# Designing a minibinder for a Sphingomonas DUF3617 protein

The target is a DUF3617 family protein from Sphingomonas, and the sequence used here may be just one domain of it. The binding site spreads across several strands, the loops around them and a short stretch of helix.

The target sequence is: MLKTITSLAALGAAALLAAAPASAAPLSGWYGKFVWEEALGRIGGEGRDGVAIFVTHTLTLGPSAGSTGCRIDAEGYQTDRHWKCTATPEMGTVIIKLFKLRPTDPGRGVSGTRLFRITRGESGLVTRLESYDATSDTSPRSGRLFSRVG

The starting design is a 92-residue minibinder: MRVSKKKGDYEVVVEYNPPEPPKVRIYKNGEEYKFLQVEDDELELDPQFEDNGVAVAVHARLEDGKVRVVVEIYERKDGKPTLRETFELEVS

Modelled complex:
């Protein structure tokens, strides 16, 4: 009577949490912070007291990045943008799309617009910008842009 | 509090441990595929197809200490979207 009832639910729950496989690229394997320092050149004329200017783009993935687990911040020379996004893993790539709950939320484009993707390559991470704009039209749109920093 | 349901190749897990916001995780073939959390009273993710032919829609609401989550999984078959799975979960 006493001891037949209790433990089955606890054992079942533990079995449902599959570990991330070593060869797969689950979303949790992309959690972290990624930074791209976009150099914009100098202002203040040539050959004098010119000052180098930058925009820092930060992608944050995981629970700390808000309701969708994805946030893009761009801050620097004449730039202060904070967008929500979603991240979807696909074979060694993570695809970053704009997220807007309302059409008036921050972000260029509609919710679901593909912004960029990051792929694991042989020598590190490779970014390919899609609809996400660099601040300067002379900046590269692919290559080693975002790098993991945390 | 944690509830989960598994249907076909997909599993949805909802966790709610106040004061943390409720969390929704969607697994595909045993690997975390989507993560969402309800930081306000409601979260809605519209379906958008990925290159792999999958689209996930989520509607989650927190009301009176109860979390209700609906997840729909669409798959493209012969170029047509097909609803493959619907999950309804509740945690209080």
């Amino acid at each position: 009577m006493l001891k037949t009832i209790t433990s089955l639910a606890a054992l079942g729950a533990a079995a449902l949490l599959a570990a991330a496989p070593a060869s797969a690229a689950p979303l949790s394997g992309w959690y972290g912070k990624f930074v791209w320092e976009e150099a914009l050149g100098r202002i203040g004329g040539e050959g004098r007291d010119g000052v180098a200017i930058f925009v820092t783009h930060t992608l944050t993935l995981g629970p700390s990045a808000g309701s969708t687990g994805c946030r893009i911040d761009a801050e620097g020379y004449q730039t202060d943008r904070h967008w929500k996004c979603t991240a979807t893993p696909e074979m060694g790539t993570v695809i970053i799309k704009l997220f807007k709950l309302r059409p008036t939320d921050p972000g260029r484009g509609v919710s679901g617009t593909r912004l960029f993707r990051i792929t694991r390559g042989e020598s590190g991470l490779v970014t390919r910008l899609e609809s996400y704009d660099a601040t300067s039209d002379t900046s590269p749109r692919s290559g080693r842009l975002f790098s993991r920093v945390g | 509090m944690r509830v989960s349901k598994k249907k076909g190749d997909y599993e949805v897990v909802v966790e709610y441990n106040p004061p943390e916001p409720p969390k929704v995780r969607i697994y595909k073939n045993g690997e975390e595929y989507k993560f969402l959390q309800v930081e306000d009273d409601e979260l809605e993710l519209d379906p958008q197809f990925e290159d792999n032919g999958v689209a996930v829609a989520v509607h989650a609401r927190l009301e009176d200490g109860k979390v209700r989550v609906v997840v729909e999984i669409y798959e493209r078959k012969d170029g047509k979207p097909t609803l493959r799975e619907t999950f309804e979960l509740e945690v209080s």

Every structure and every effect on binding described here is a computer prediction, plausible at best, and none has been measured.

Two parts of the binder make most of the starting interface. Its fourth strand, from Glu31 to Gln37, runs past the target's Pro26, Leu27, Thr88 and Pro89 and along a target loop spanning Pro63 to Gly69. A binder loop, from Gln48 to Asn52, faces a charged patch made of the target's Glu90, Lys97, Arg114 and Arg117. Each trial makes one or more edits to the binder, always starting from the best design so far.

## Along the binder's fourth strand

What happens with the combination Glu11→Ile/Lys34→Arg/Glu39→Asp? Predicted binding is greatly reduced, and the starting design stays. In that design, Lys34 hydrogen-bonds to the target's Thr88, while Glu39, just past the fourth strand, rests against the target's Gly66 and Ser67 and bonds to the Ser67 backbone. Glu11, on the second strand, has no lasting contact.

The variant cannot be placed reliably on the target, so its contacts are unknown. A bulkier arginine or a shorter aspartate might spoil a hydrogen bond while keeping the same charge, but no single edit can be blamed.

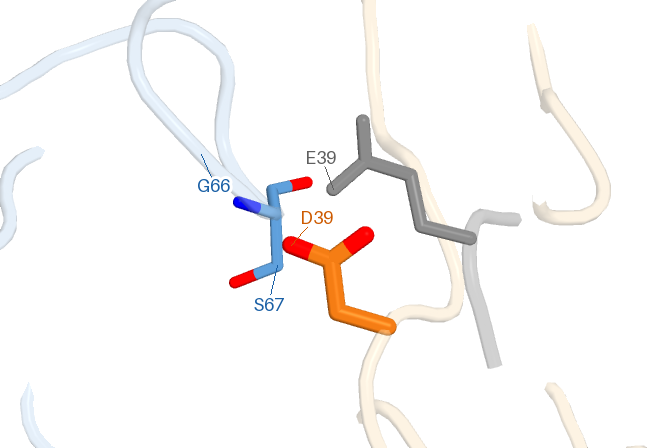
Glu39→Asp beside the target's Gly66 and Ser67, with the old side chain in gray, the new one in orange and target residues in blue. Throughout, dashed lines are the polar contacts of just the one model drawn; the text goes by what most predictions agree on, which may be fewer bonds.

How does Arg25→Tyr/Tyr33→Ile/Glu44→Met fare? It is predicted to bind much more weakly and is dropped. The binder's Tyr33 normally lies against the target's Thr88 and Pro89. Arg25, on the third strand, only grazes the target's Pro63, and Glu44, on the fifth, just brushes its Phe99 and Leu101. No dependable arrangement of the new complex emerges. Losing the aromatic ring is a reasonable suspect, though this trial cannot separate the edits.

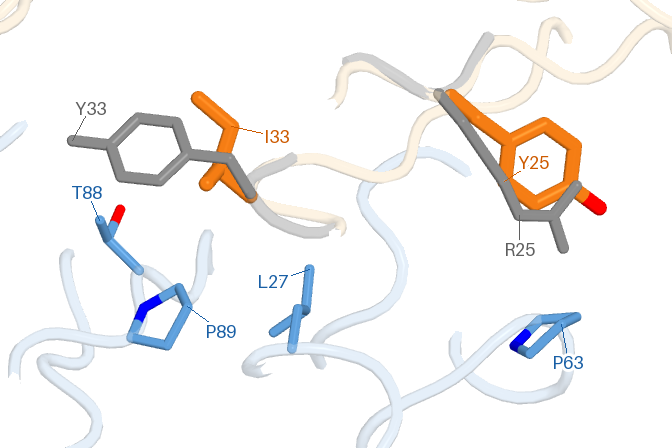
Tyr33→Ile and Arg25→Tyr, with the target's Leu27, Pro63, Thr88 and Pro89.

What about Glu31→His alone? The edit is computed to be unfavorable, so it is left behind. Glu31 sits at one end of the strand's run of contacts, against the target's Pro26. Histidine replaces a flexible acid with a mostly neutral ring, but the variant's position on the target is too uncertain to show why that matters.

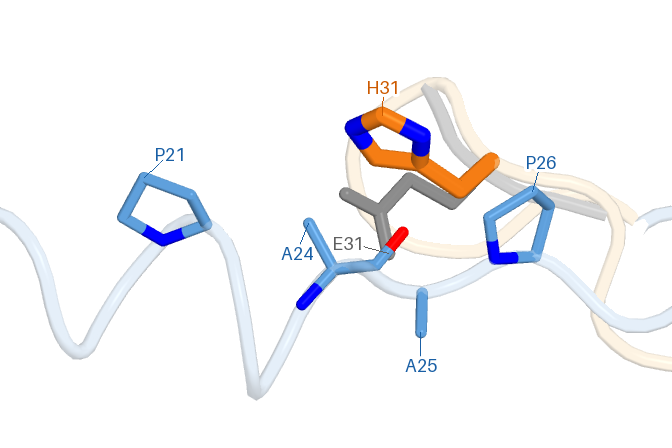
Glu31→His near the target's Pro21, Ala24, Ala25 and Pro26.

## In and around the contact surface

Does Glu72→Arg, on the binder's seventh strand, make a difference? It does: predicted binding is greatly improved, and this becomes the best design so far. Neither side chain makes a consistent contact with the target, so the contacts do not explain the gain. Reversing a charge on this acidic binder might alter its overall electrostatics or steady its fold, but that is conjecture.

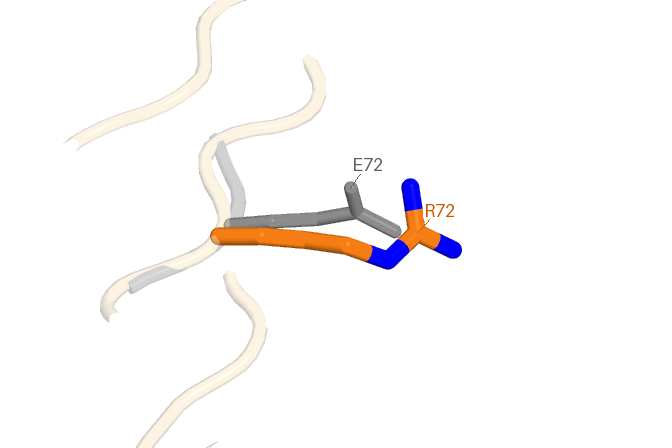
Glu72→Arg, with no target residue close enough to be drawn.

With Arg72 in place, what does Glu31→Trp/Phe35→Met/Glu39→His do? The set is computed to be strongly unfavorable and is discarded. Glu31 now touches the target's Ala24 as well as Pro26, whereas tryptophan keeps only Pro26. Phe35 lies against the target's Pro63 and Gly69, and methionine shifts to Gly62 and Pro63. His39 stays beside the target's Gly66 and Ser67 but loses the hydrogen bond to the Ser67 backbone.

Elsewhere, the binder's Gln37 gains packing against Pro63, while its Tyr33 loses touch with Pro89. The strand may fit less well overall, though the share of each edit is unknown.

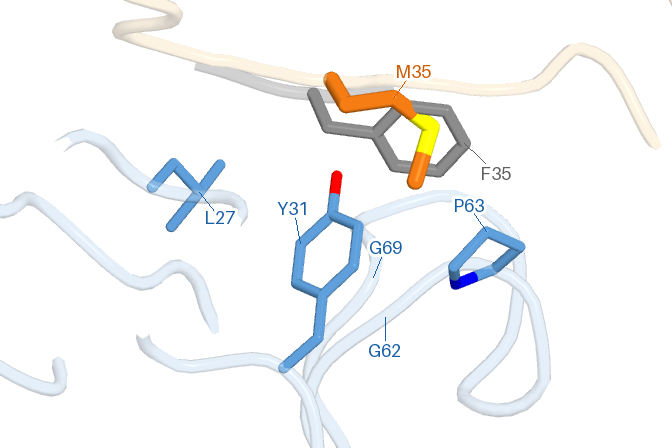
Phe35→Met among the target's Leu27, Tyr31, Gly62, Pro63 and Gly69.

What comes of Asp46→Glu/Asn52→Ser/Ile73→Val? This variant is predicted to bind more tightly, and all three edits are carried forward. In the binder's loop, Asn52 simply leans on the target's Glu90, while serine hydrogen-bonds to it through both backbone and side chain. A small hydroxyl group is a natural partner for a carboxylate, which may explain the gain. Binder positions 46, in a loop, and 73, on the seventh strand, have no persistent target contact before or after, but they could contribute indirectly.

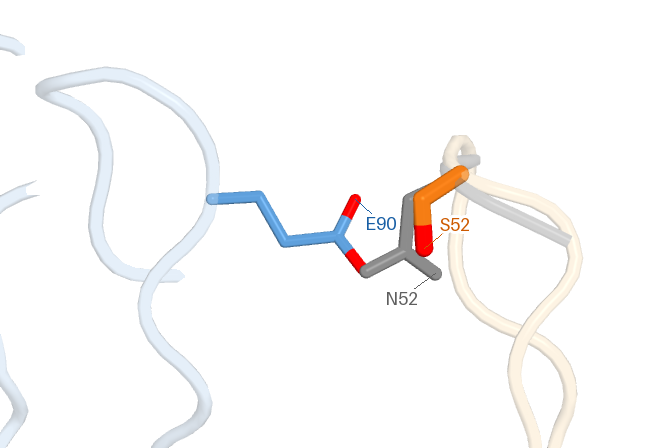
Asn52→Ser next to the target's Glu90.

## Around the target's Thr88 and Pro89

How does the design respond to Tyr33→Leu/Leu36→Gln/Glu50→Gln? Predicted binding is sharply reduced, and the edits are set aside. All three original residues touch the target. Tyr33 covers its Thr88 and Pro89, Leu36 meets its Thr68, and Glu50 forms a hydrogen bond with its Thr88 and a salt bridge with its Lys97. The variant gives up a ring, a hydrophobic side chain and a charge at once, and it has no trustworthy placement from which to judge each loss.

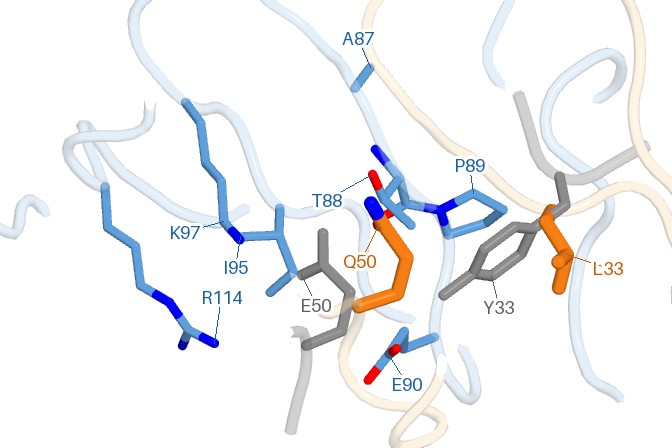
Glu50→Gln and Tyr33→Leu, with the variant laid onto the earlier design's pose, near target residues including Thr88, Pro89, Glu90 and Lys97.

What does Tyr33→Ile do by itself? It is computed to be highly unfavorable, so tyrosine stays. Where tyrosine sits against the target's Thr88 and Pro89, isoleucine makes only glancing contact with its Leu27, Ala87 and Pro89. Aromatic rings often stack well on proline, and a shorter, branched side chain probably cannot cover the same surface. This edit could account for much of the predicted loss in the earlier combination that included it.

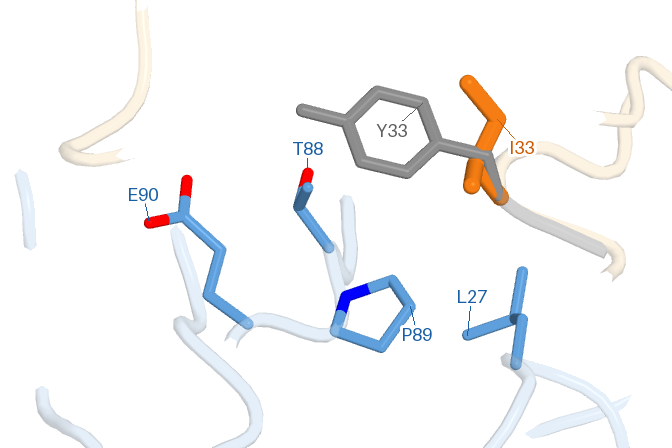
Tyr33→Ile with the target's Leu27, Thr88, Pro89 and Glu90.

And Glu50→Gln on its own? The variant is predicted to bind far more weakly and is not kept. Glutamine still packs against the target's Thr88 and Glu90 and still bonds to Thr88, but the salt bridge to the target's Lys97 becomes an ordinary hydrogen bond. The two side chains are nearly the same shape, which points to charge as the important feature. Attraction to Lys97 apparently outweighs any repulsion from the nearby Glu90.

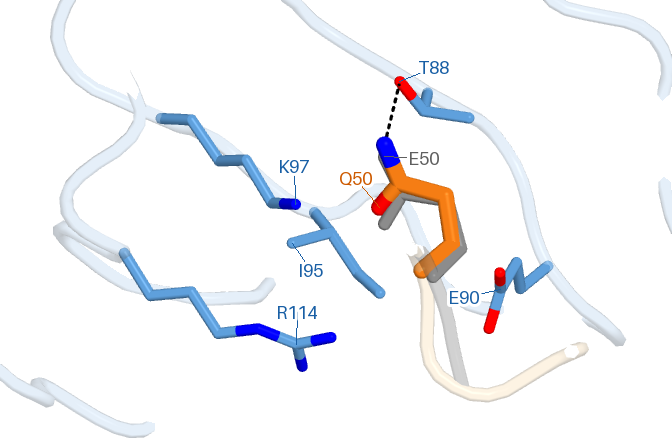
Glu50→Gln among the target's Thr88, Glu90, Ile95, Lys97 and Arg114.

What is the effect of Tyr33→Phe? Predicted binding is greatly reduced, and the best design so far stands. Phenylalanine lacks only tyrosine's hydroxyl, yet it keeps contact with the target's Thr88 and loses Pro89. The binder's Ser52 also loses its side-chain hydrogen bond to the target's Glu90. No hydrogen bond from the tyrosine hydroxyl to the target is evident, so its role may be to extend or position the ring.

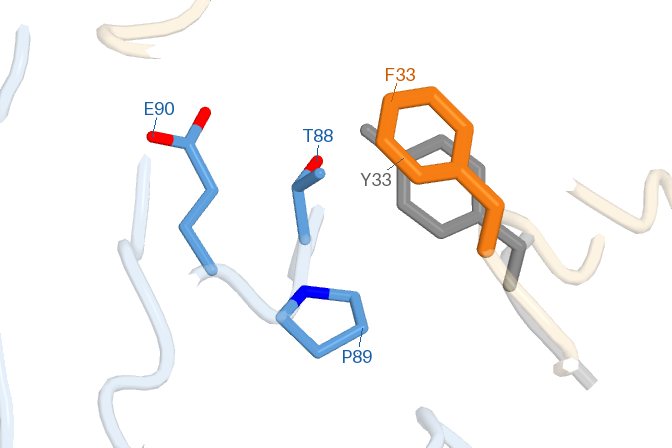
Tyr33→Phe beside the target's Thr88, Pro89 and Glu90.

## The target's Ser67 loop and its arginine pair

How does Gln37→Glu turn out? It is computed to be very unfavorable and goes no further. On the binder's fourth strand, Gln37 hydrogen-bonds through its side chain to the backbone of the target's Pro63 and Gly66. Glutamate keeps the packing against Gly66 and Ser67 and the backbone pairing with Ser67, but its side chain bonds to the Ser67 backbone instead. An amide can donate hydrogen bonds to backbone carbonyls and a carboxylate cannot, which is a likely cause.

Other contacts shift too. The binder's Glu39 rearranges along the target loop, and its Phe49 loses a backbone bond to the target's Lys97. New salt bridges from the binder's Glu39 and Glu50, to the target's Lys84 and Arg114 respectively, evidently do not compensate.

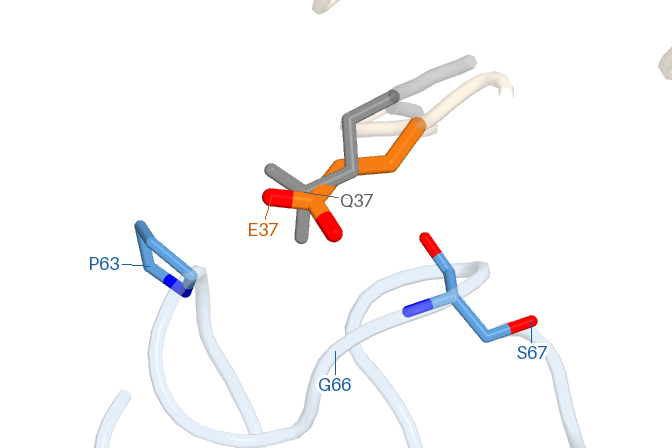
Gln37→Glu against the target's Pro63, Gly66 and Ser67.

What follows from Asp51→His in the binder's loop? The design is predicted to bind much more weakly, so aspartate is retained. Asp51 forms salt bridges with the target's Arg114 and Arg117, and its backbone bonds to the target's Glu90. Histidine holds no stable contact at all. The neighbors suffer too, as Glu50 loses its hydrogen bond to the target's Thr88 and Ser52 its side-chain bond to Glu90. The negative charge seems to anchor this whole stretch of loop.

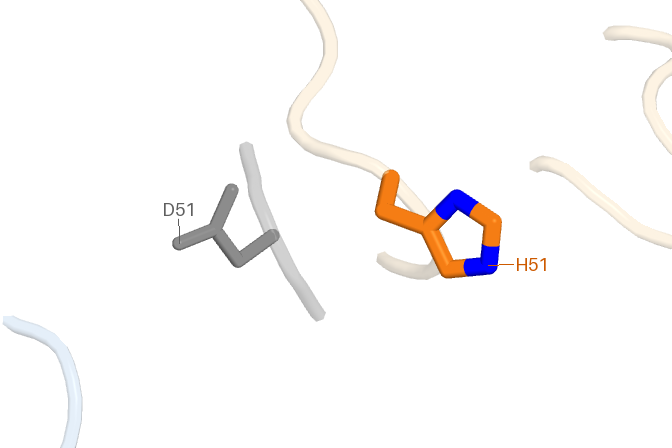
Asp51→His, with the old binder laid onto the new pose and no target residue near enough to be drawn.

Does Glu39→Gln change anything? Predicted binding is essentially unchanged, and the design keeps glutamate. Both side chains lie against the target's Gly66 and Ser67 and hydrogen-bond to the Ser67 backbone. Length and hydrogen bonding may matter more here than charge. That would also fit the results with aspartate and histidine, although both appear only alongside other edits.

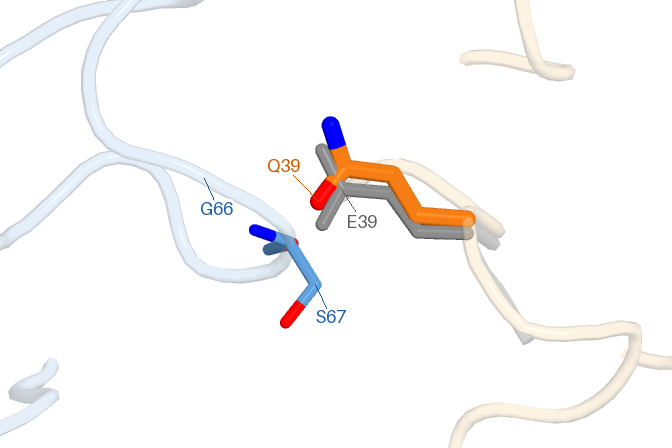
Glu39→Gln alongside the target's Gly66 and Ser67.

## Packing at the target's Pro89 and Gly112

Where does Tyr33→Trp lead? Predicted binding is reduced, though less severely than with isoleucine or phenylalanine, and tyrosine remains. Tryptophan preserves contact with both Thr88 and Pro89 of the target, which may be why it costs less. The binder's Asp51, however, loses its backbone bond to the target's Glu90, suggesting that the larger ring nudges the interface out of its preferred fit.

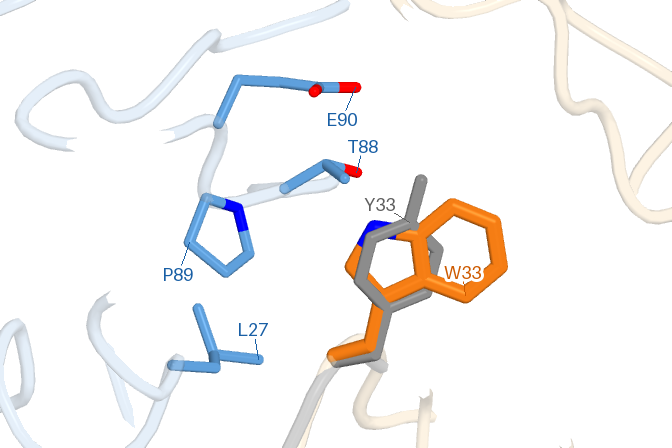
Tyr33→Trp with the target's Leu27, Thr88, Pro89 and Glu90.

And how does Gln48→Trp fare? The edit is computed to be favorable and joins the best design so far. Gln48, in the binder's loop, touches the target's Gly112, and tryptophan extends that contact to Ser111. Glycine leaves the backbone exposed, so this target loop plausibly offers a good resting place for a broad, flat ring.

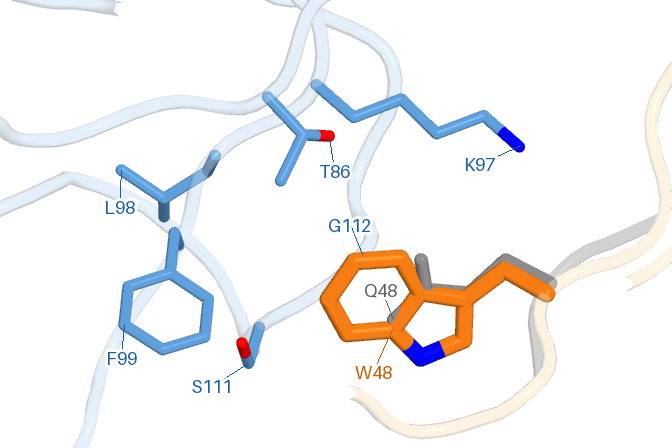
Gln48→Trp near the target's Thr86, Lys97, Leu98, Phe99, Ser111 and Gly112.

## The interface as a whole

The best design overall carries Asp46→Glu/Gln48→Trp/Asn52→Ser/Glu72→Arg/Ile73→Val. It is predicted to bind far more tightly than the starting design, and its interface is modelled with confidence.

Its sequence is: MRVSKKKGDYEVVVEYNPPEPPKVRIYKNGEEYKFLQVEDDELELEPWFEDSGVAVAVHARLEDGKVRVVVRVYERKDGKPTLRETFELEVS

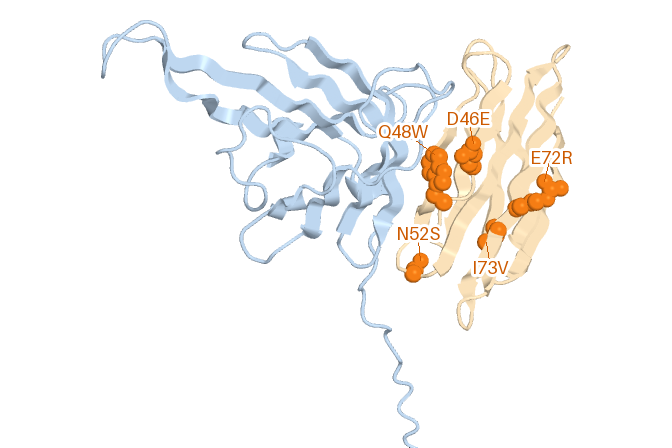
The whole final complex, with the target in pale blue, the binder in pale orange and the side chains that differ from the start as orange spheres.

The predictions favor a binder strand whose backbone pairs with the target's Leu27 and Ser67. On that strand, position 33 does best as tyrosine, spanning the target's Thr88 and Pro89, and position 37 as glutamine, donating hydrogen bonds to the target's backbone. Glutamate is preferred to histidine at 31, while 39 accepts glutamate or glutamine. The binder's Lys34, Phe35 and Leu36 also make contacts, but none is tested alone.

In the binder's loop, the predictions favor acids at 50 and 51, facing the target's Lys97, Arg114 and Arg117, along with tryptophan at 48 and possibly serine at 52. Away from the contacts, they favor arginine at 72 for reasons that remain unclear. They argue against removing either of those loop charges, putting an acid at 37 or replacing Tyr33, even with another aromatic residue.